# Reading an antibody interface with a FeoA-like protein

The target is the ferrous iron transporter FeoA-like domain-containing protein from Alteromonadales.

Target sequence: MTLWELNKGETANVSHLWEHLDDSVSTRLVEMGFETDQNITCLRRSVFAGPLVIQIGDCVYSLEQKIAEQIFISTQETIS

Starting antibody Fv, numbered sequentially along each chain: VH: QVQLQESGPGLVKPSETLSLTCTVSGFSVSESSWHWVRQAPGKGLEWLGVIYTDGKTTYNTPFTSRLTISVDTSKNQFSLKLSSVTAADTAVYYCARGDGSALAHWGQGTLVTVSS VL: EIVLTQSPDFQSVTPKEKVTITCRASQSVLRMLHWYQQKPDQSPKLLIKHASTLESGIPSRFSGSGSGTDFTLTINSLEAEDAATYYCQQRLRGKVTFGQGTKLEIK

Folding the sequences together gives this model.
Amino acid sequence: MTLWELNKGETANVSHLWEHLDDSVSTRLVEMGFETDQNITCLRRSVFAGPLVIQIGDCVYSLEQKIAEQIFISTQETIS
Amino acid sequence: QVQLQESGPGLVKPSETLSLTCTVSGFSVSESSWHWVRQAPGKGLEWLGVIYTDGKTTYNTPFTSRLTISVDTSKNQFSLKLSSVTAADTAVYYCARGDGSALAHWGQGTLVTVSS
Amino acid sequence: EIVLTQSPDFQSVTPKEKVTITCRASQSVLRMLHWYQQKPDQSPKLLIKHASTLESGIPSRFSGSGSGTDFTLTINSLEAEDAATYYCQQRLRGKVTFGQGTKLEIK
Repeated sequence: MTLWELNKGETANVSHLWEHLDDSVSTRLVEMGFETDQNITCLRRSVFAGPLVIQIGDCVYSLEQKIAEQIFISTQETIS
Repeated sequence: QVQLQESGPGLVKPSETLSLTCTVSGFSVSESSWHWVRQAPGKGLEWLGVIYTDGKTTYNTPFTSRLTISVDTSKNQFSLKLSSVTAADTAVYYCARGDGSALAHWGQGTLVTVSS
Repeated sequence: EIVLTQSPDFQSVTPKEKVTITCRASQSVLRMLHWYQQKPDQSPKLLIKHASTLESGIPSRFSGSGSGTDFTLTINSLEAEDAATYYCQQRLRGKVTFGQGTKLEIK
């Protein structure tokens, strides 16, 4: 599933970025904190496919649908 | 204590498929990314690939046509299959747990020799 | 592909000396650079994450520095048990690469 599918109040961990991202886009996302295993929280979600507002650590970002669809996430709970 | 242990045949014939399993204990295989790395005798480390928690894989470029990494959650294992092997595939094979962009926990390694 | 070049390839060292190993990346890897120790006949062991963060249980004589393309691993008073091969590793994006290794031997 992708970050675009994360609903308000939900959290997930970054799994990986889309393999075919331009290197410059991928590097910028890593600079913003989109690293494997990083925890992300969805703060807000527009009803008309507008930007997704998320929190990574202490930072808050607004992401367009196109970018958020290229960030894969896992919402799997529970490590025993 | 996360522990990883590689297992599989130590000898594989040329042109056949090398098959290894990593058994994970102390951690759920479904909750992390998992890597395979190999080291030819007297040589450096060579990354083979990774499987993510969503089942997607990324392979090192030379191996994309020959390598398959998979997970068996019922056995808490992940595995490697490398097809069409040659003597150049003789190496110690390590499994490792991903920890962000690093590899935090490594198995002991298992030597696989490709020989007629 | 991001290539990591270590220097030196080999160093014979005396106990209690300071040892410096460098790793240069062919392009910036930010701080996504990690260091491993591999003793003879053993698996690699993670020493340092993100250029400078020491892993739990690793002696404080080990330290790391750098960002971008130039990184350094330092052992501040070498002990005999530090004889090993050291690797740097990056994963800025999706694929992992390792440096060629630096072998330290005790004189």

The structures and binding outcomes here are all predictions, with no laboratory measurements behind them.

## Around target His16, Glu31 and Glu35

Q: What does heavy Tyr52His + light Leu30Arg do to the starting design?

A: Predicted affinity falls sharply. In the starting design, heavy Tyr52 in CDR-H2 rests against target His16, and light Leu30 in CDR-L1 lies against Glu31 on a target helix. Arginine beside a glutamate might look attractive, but this candidate cannot be placed reliably on the target. Lost packing is a plausible cause, though neither swap can be blamed alone. Both are dropped.

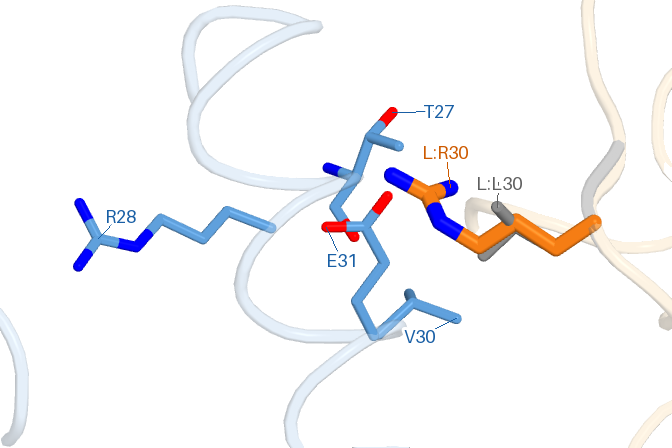
Light Leu30Arg is laid onto the earlier design's pose, with the old side chain gray, the new one orange, and target Thr27, Arg28, Val30 and Glu31 blue. Throughout, dashed lines are the polar contacts of just the one model drawn; the description keeps to bonds found in a majority of the models.

Q: How does heavy Phe27Met + light His50Asn fare?

A: The pair is predicted to be neutral. Heavy Phe27 leans on target Ile79, and light His50 hydrogen-bonds to target Glu35, whereas neither replacement keeps a lasting contact. The contacts do not explain why these losses are tolerated. The starting design remains the best design so far.

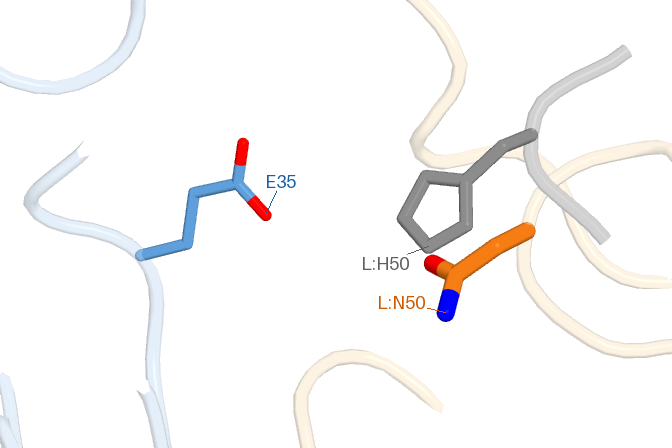
Light His50Asn is shown beside target Glu35.

Q: What happens when CDR-H3 takes heavy Gly100Gln?

A: Predicted affinity holds about level. Glycine's backbone hydrogen bond to target Asp37 gives way to a backbone bond with target Thr36, while the glutamine also lies against target Glu35 and hydrogen-bonds to target Gln38. Elsewhere, heavy Ser33 and Asp54 gain hydrogen bonds, and heavy Lys56 trades packing on target Phe72 for a salt bridge with target Glu19. Extra contacts need not add up to an advantage, and glycine stays.

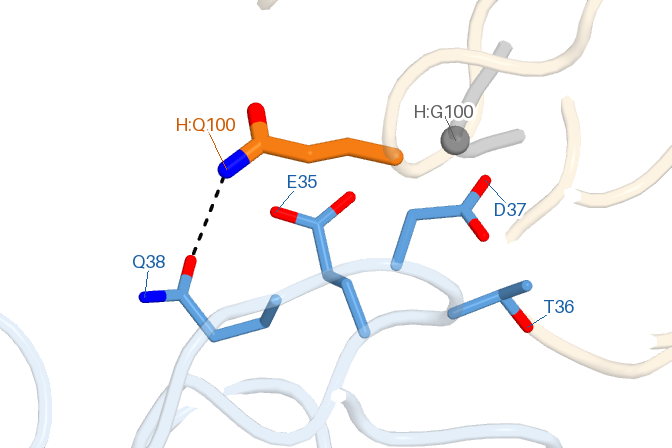
Heavy Gly100Gln is shown with target Glu35, Thr36, Asp37 and Gln38.

## The target's helix, tail and Glu35 loop

Q: What is the effect of heavy Glu31Ser + light Arg93Phe?

A: Predicted affinity rises, and both swaps are carried forward. Light Arg93 in CDR-L3 lies along the target helix at Asp23 and Ser26, with a salt bridge to the former and a hydrogen bond to target Thr27. Phenylalanine gives up those polar bonds and covers all three residues. At heavy position 31, packing against target Ile79 becomes a faint touch on target Glu77.

Elsewhere, heavy Ser101 gains packing and a backbone hydrogen bond with target Glu35, light Leu30 reaches target Thr27, and heavy Lys56 leaves target Phe72. A flat ring may suit the helix better than a flexible charged chain, and removing a glutamate may suit this acidic target, but the two contributions cannot be separated.

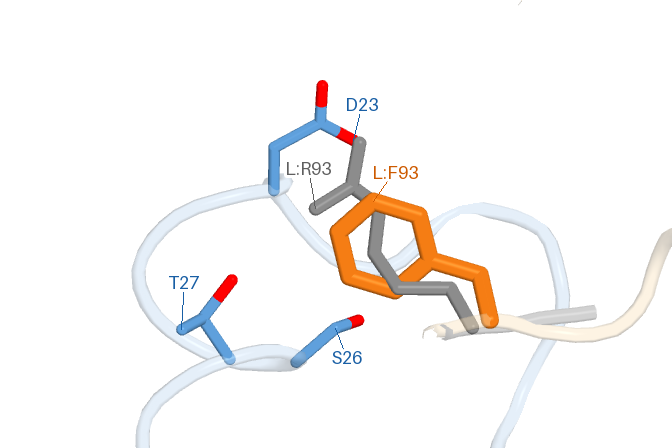
Light Arg93Phe is shown with target Asp23, Ser26 and Thr27.

Q: On this background, what does light His50Asn do alone?

A: The modelled interaction gets much weaker, so histidine stays. Light His50 both presses against target Glu35 and hydrogen-bonds to it, and the smaller asparagine does neither. Heavy Ser101 loses its hold on the same glutamate too.

The same swap was tolerated beside heavy Phe27Met, in a design where heavy Ser101 did not yet engage the target. Histidine may therefore matter most when both chains grip target Glu35 together, although compensation by the earlier partner swap is also possible.

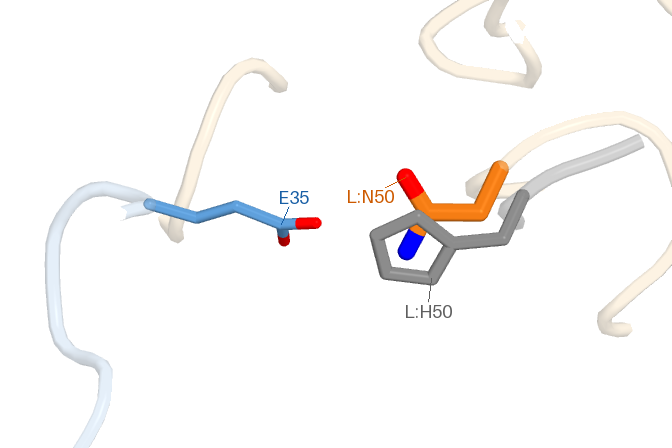
Light His50Asn is drawn next to target Glu35.

## CDR-H2 and target His16

Q: Where does heavy Lys56His lead?

A: It is predicted to be beneficial and joins the best design so far. By this stage, lysine lies against target His16 and forms a salt bridge with target Glu19. Histidine keeps only the packing, so the contacts alone do not explain the gain. Perhaps a ring fits better against target His16, while an exposed salt bridge is worth little in competition with water.

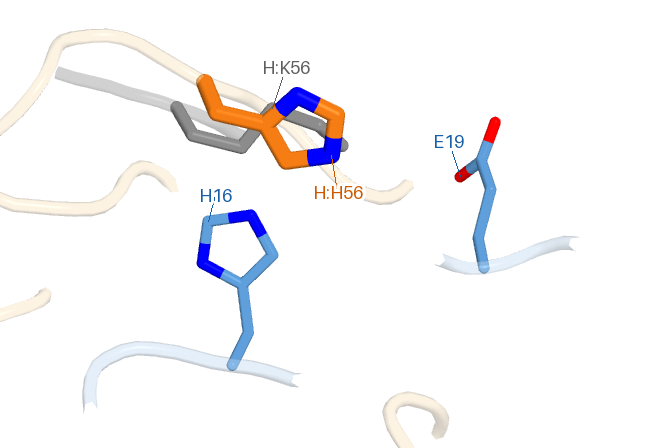
Heavy Lys56His is shown with target His16 and Glu19.

Q: What about heavy Asp54Leu, in the same loop?

A: Predicted affinity falls steeply, and the swap is discarded. Aspartate only grazes target His16 and Phe72, yet with leucine the model finds no dependable binding arrangement. Aspartate often stabilizes tight turns, so its role may be to shape CDR-H2 for its neighbours.

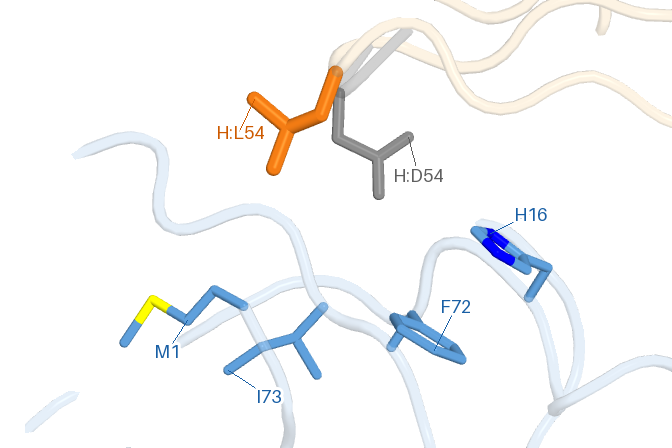
Heavy Asp54Leu is laid onto the earlier design's pose near target Met1, His16, Phe72 and Ile73.

Q: How does heavy His56Tyr + heavy Asp99Ser compare with the best design so far?

A: The modelled interaction gets stronger, and both swaps are kept. Tyrosine maintains the packing against target His16 and adds a hydrogen bond to target Glu19. In CDR-H3, heavy Asp99 places a negative charge close to target Asp37, whereas uncharged serine just brushes it. The new bond and the relief of repulsion are both reasonable explanations, and neither is tested separately.

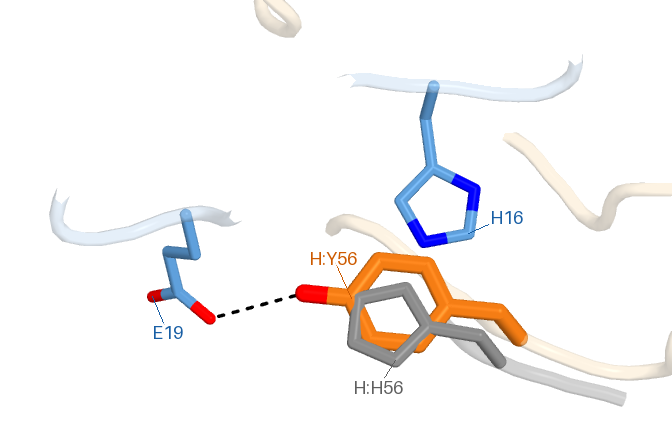
Heavy His56Tyr is shown with target His16 and Glu19.

## CDR-H3 and CDR-L1, from target Thr27 to Gln38

Q: What comes of heavy Gly100His?

A: The swap is predicted to be neutral and is not adopted. Histidine preserves the backbone hydrogen bond to target Asp37 and adds packing against target Glu35 and Asp37. A backbone bond needs no particular side chain, which may be part of why this position is tolerant.

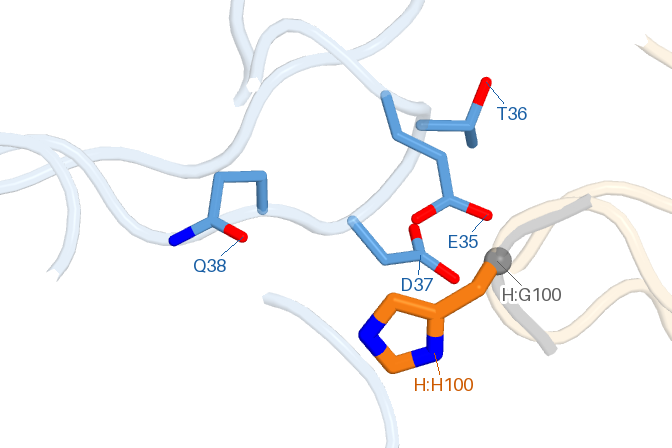
Heavy Gly100His is shown with target Glu35, Thr36, Asp37 and Gln38.

Q: How does the design respond to light Leu30Tyr?

A: Predicted affinity falls a long way, so leucine remains. It nestles against target Thr27, Val30 and Glu31 on the helix, while the tyrosine candidate has no trustworthy placement. The larger, more rigid side chain probably does not fit the space that leucine fills.

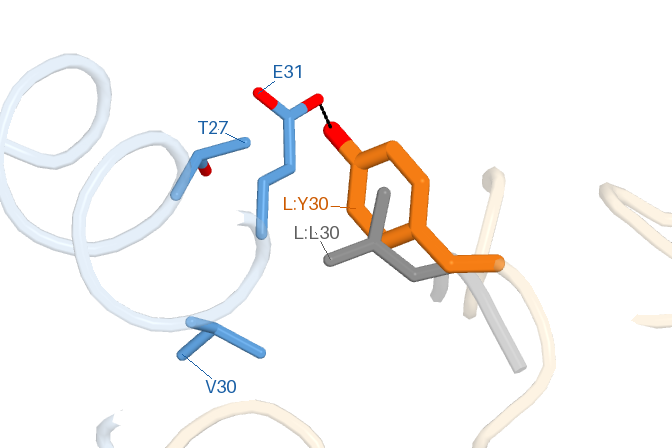
Light Leu30Tyr is shown with target Thr27, Val30 and Glu31.

Q: What does heavy Gly100Met bring?

A: The modelled interaction is essentially unchanged, and glycine is retained. Methionine keeps the backbone bond to target Asp37 and stretches across target Glu35, Asp37 and Gln38. Heavy Ser31 also gains a hydrogen bond to the backbone of target Glu77. Covering such a polar patch may cost about as much in displaced water as it returns in packing.

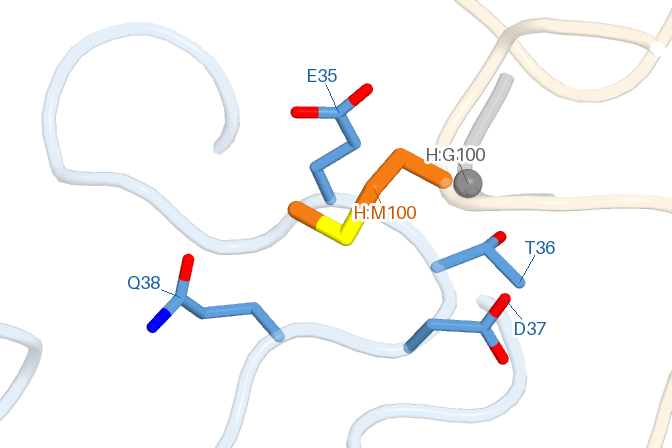
Heavy Gly100Met is shown with target Glu35, Thr36, Asp37 and Gln38.

Q: What follows from heavy Gly100Asn + light Met32Tyr?

A: This candidate is predicted to be strongly deleterious and is set aside. Like methionine, light Tyr32 contacts target Val30 and Glu35, and it adds a hydrogen bond to the valine's backbone. Heavy Asn100 exchanges the backbone bond to target Asp37 for hydrogen bonds to target Glu35 and Gln38.

Heavy Ser33, heavy Asp54 and light Arg91 gain contacts, but heavy Ser101 loses its packing and backbone bond with target Glu35, and light Leu30 slips off target Thr27. Since other swaps at heavy position 100 are tolerated, the bulky tyrosine is the likelier cause, though it is never tested alone.

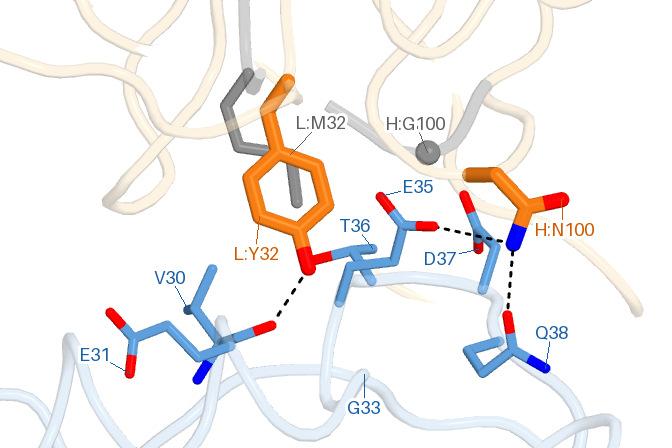
Light Met32Tyr + heavy Gly100Asn is shown with target Val30, Glu31, Gly33 and Glu35 through Gln38.

Q: What is the result of heavy Gly98Tyr + light Leu30Tyr?

A: The modelled interaction gets far weaker, and neither swap is kept. Heavy Gly98 only skims target Asp37, while light Leu30 sits against the helix. With both tyrosines, no reliable complex emerges. Light Leu30Tyr does comparable damage alone, so this says little about heavy position 98.

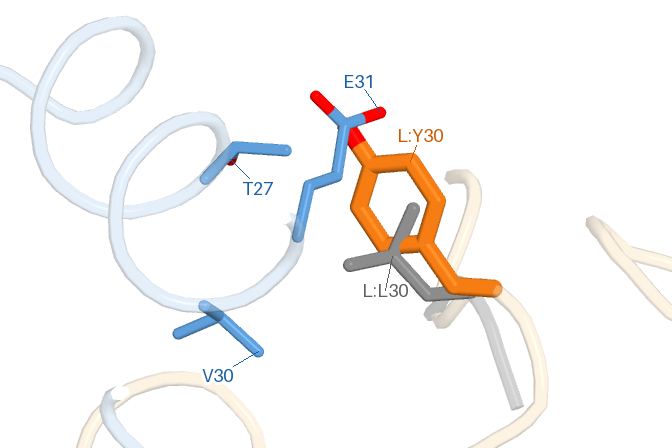
Light Leu30Tyr is laid onto the earlier design's pose beside target Thr27, Val30 and Glu31.

Q: How does heavy Arg97Asn + heavy Ser101Ala turn out?

A: Predicted affinity falls greatly, leaving the best design so far unchanged. Heavy Ser101 holds target Glu35 through packing and both backbone and side-chain hydrogen bonds. Alanine lacks the hydroxyl and hardly reaches the glutamate. Neither residue at heavy position 97 has a stable target contact, but that swap could still alter the shape of CDR-H3.

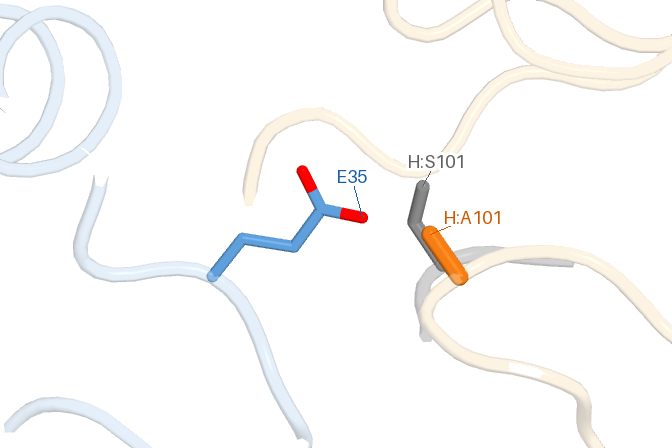
Heavy Ser101Ala is shown beside target Glu35.

Q: And what does heavy Ser101Ile do?

A: It is predicted to be highly deleterious, so serine stays. Isoleucine loses the hydrogen bonds and makes only glancing contact with target Glu35 and Thr36. This single swap isolates the position and suggests that it needs a small hydrogen-bond donor.

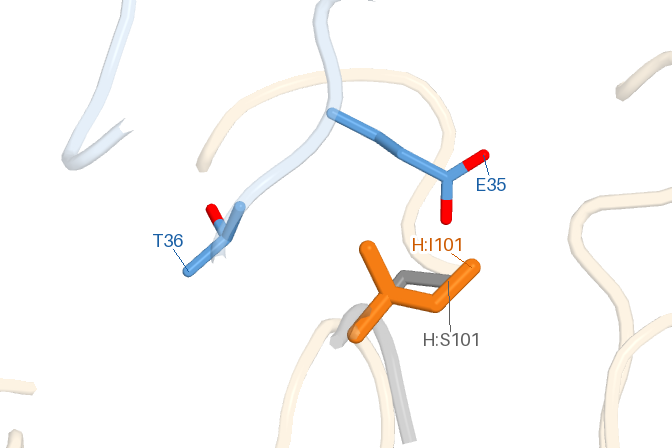
Heavy Ser101Ile is shown with target Glu35 and Thr36.

## The whole interface

The best design overall carries heavy Glu31Ser + heavy Lys56Tyr + heavy Asp99Ser + light Arg93Phe. Its predicted affinity is far above that of the starting design, and its interface is modelled with confidence.

Its sequence is: VH: QVQLQESGPGLVKPSETLSLTCTVSGFSVSSSSWHWVRQAPGKGLEWLGVIYTDGYTTYNTPFTSRLTISVDTSKNQFSLKLSSVTAADTAVYYCARGSGSALAHWGQGTLVTVSS VL: EIVLTQSPDFQSVTPKEKVTITCRASQSVLRMLHWYQQKPDQSPKLLIKHASTLESGIPSRFSGSGSGTDFTLTINSLEAEDAATYYCQQRLFGKVTFGQGTKLEIK

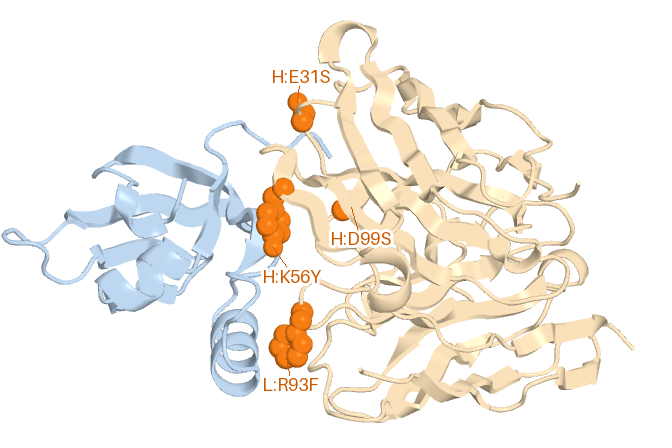
The whole final complex is shown with the target pale blue, the binder pale orange, and side chains that differ from the start as orange spheres.

Along the target helix, the predictions favor well-fitted nonpolar side chains. Light Phe93 covers target Asp23, Ser26 and Thr27, while light Leu30, Met32 and Leu92 gather around target Val30. At target Glu35, they favor hydrogen-bond donors from both chains, light His50 and the small heavy Ser101. At target His16, they favor the aromatic rings of heavy Tyr52 and Tyr56, the latter also bonding to target Glu19.

Uncharged serines in place of acids at heavy positions 31 and 99 accompany predicted gains, though each comes with another swap. Heavy position 100 accepts several side chains without benefit. The predictions argue against extra bulk at light position 30 and probably light position 32, against a nonpolar residue at heavy position 101, and against trading heavy Asp54 for leucine, however slight its direct contact appears.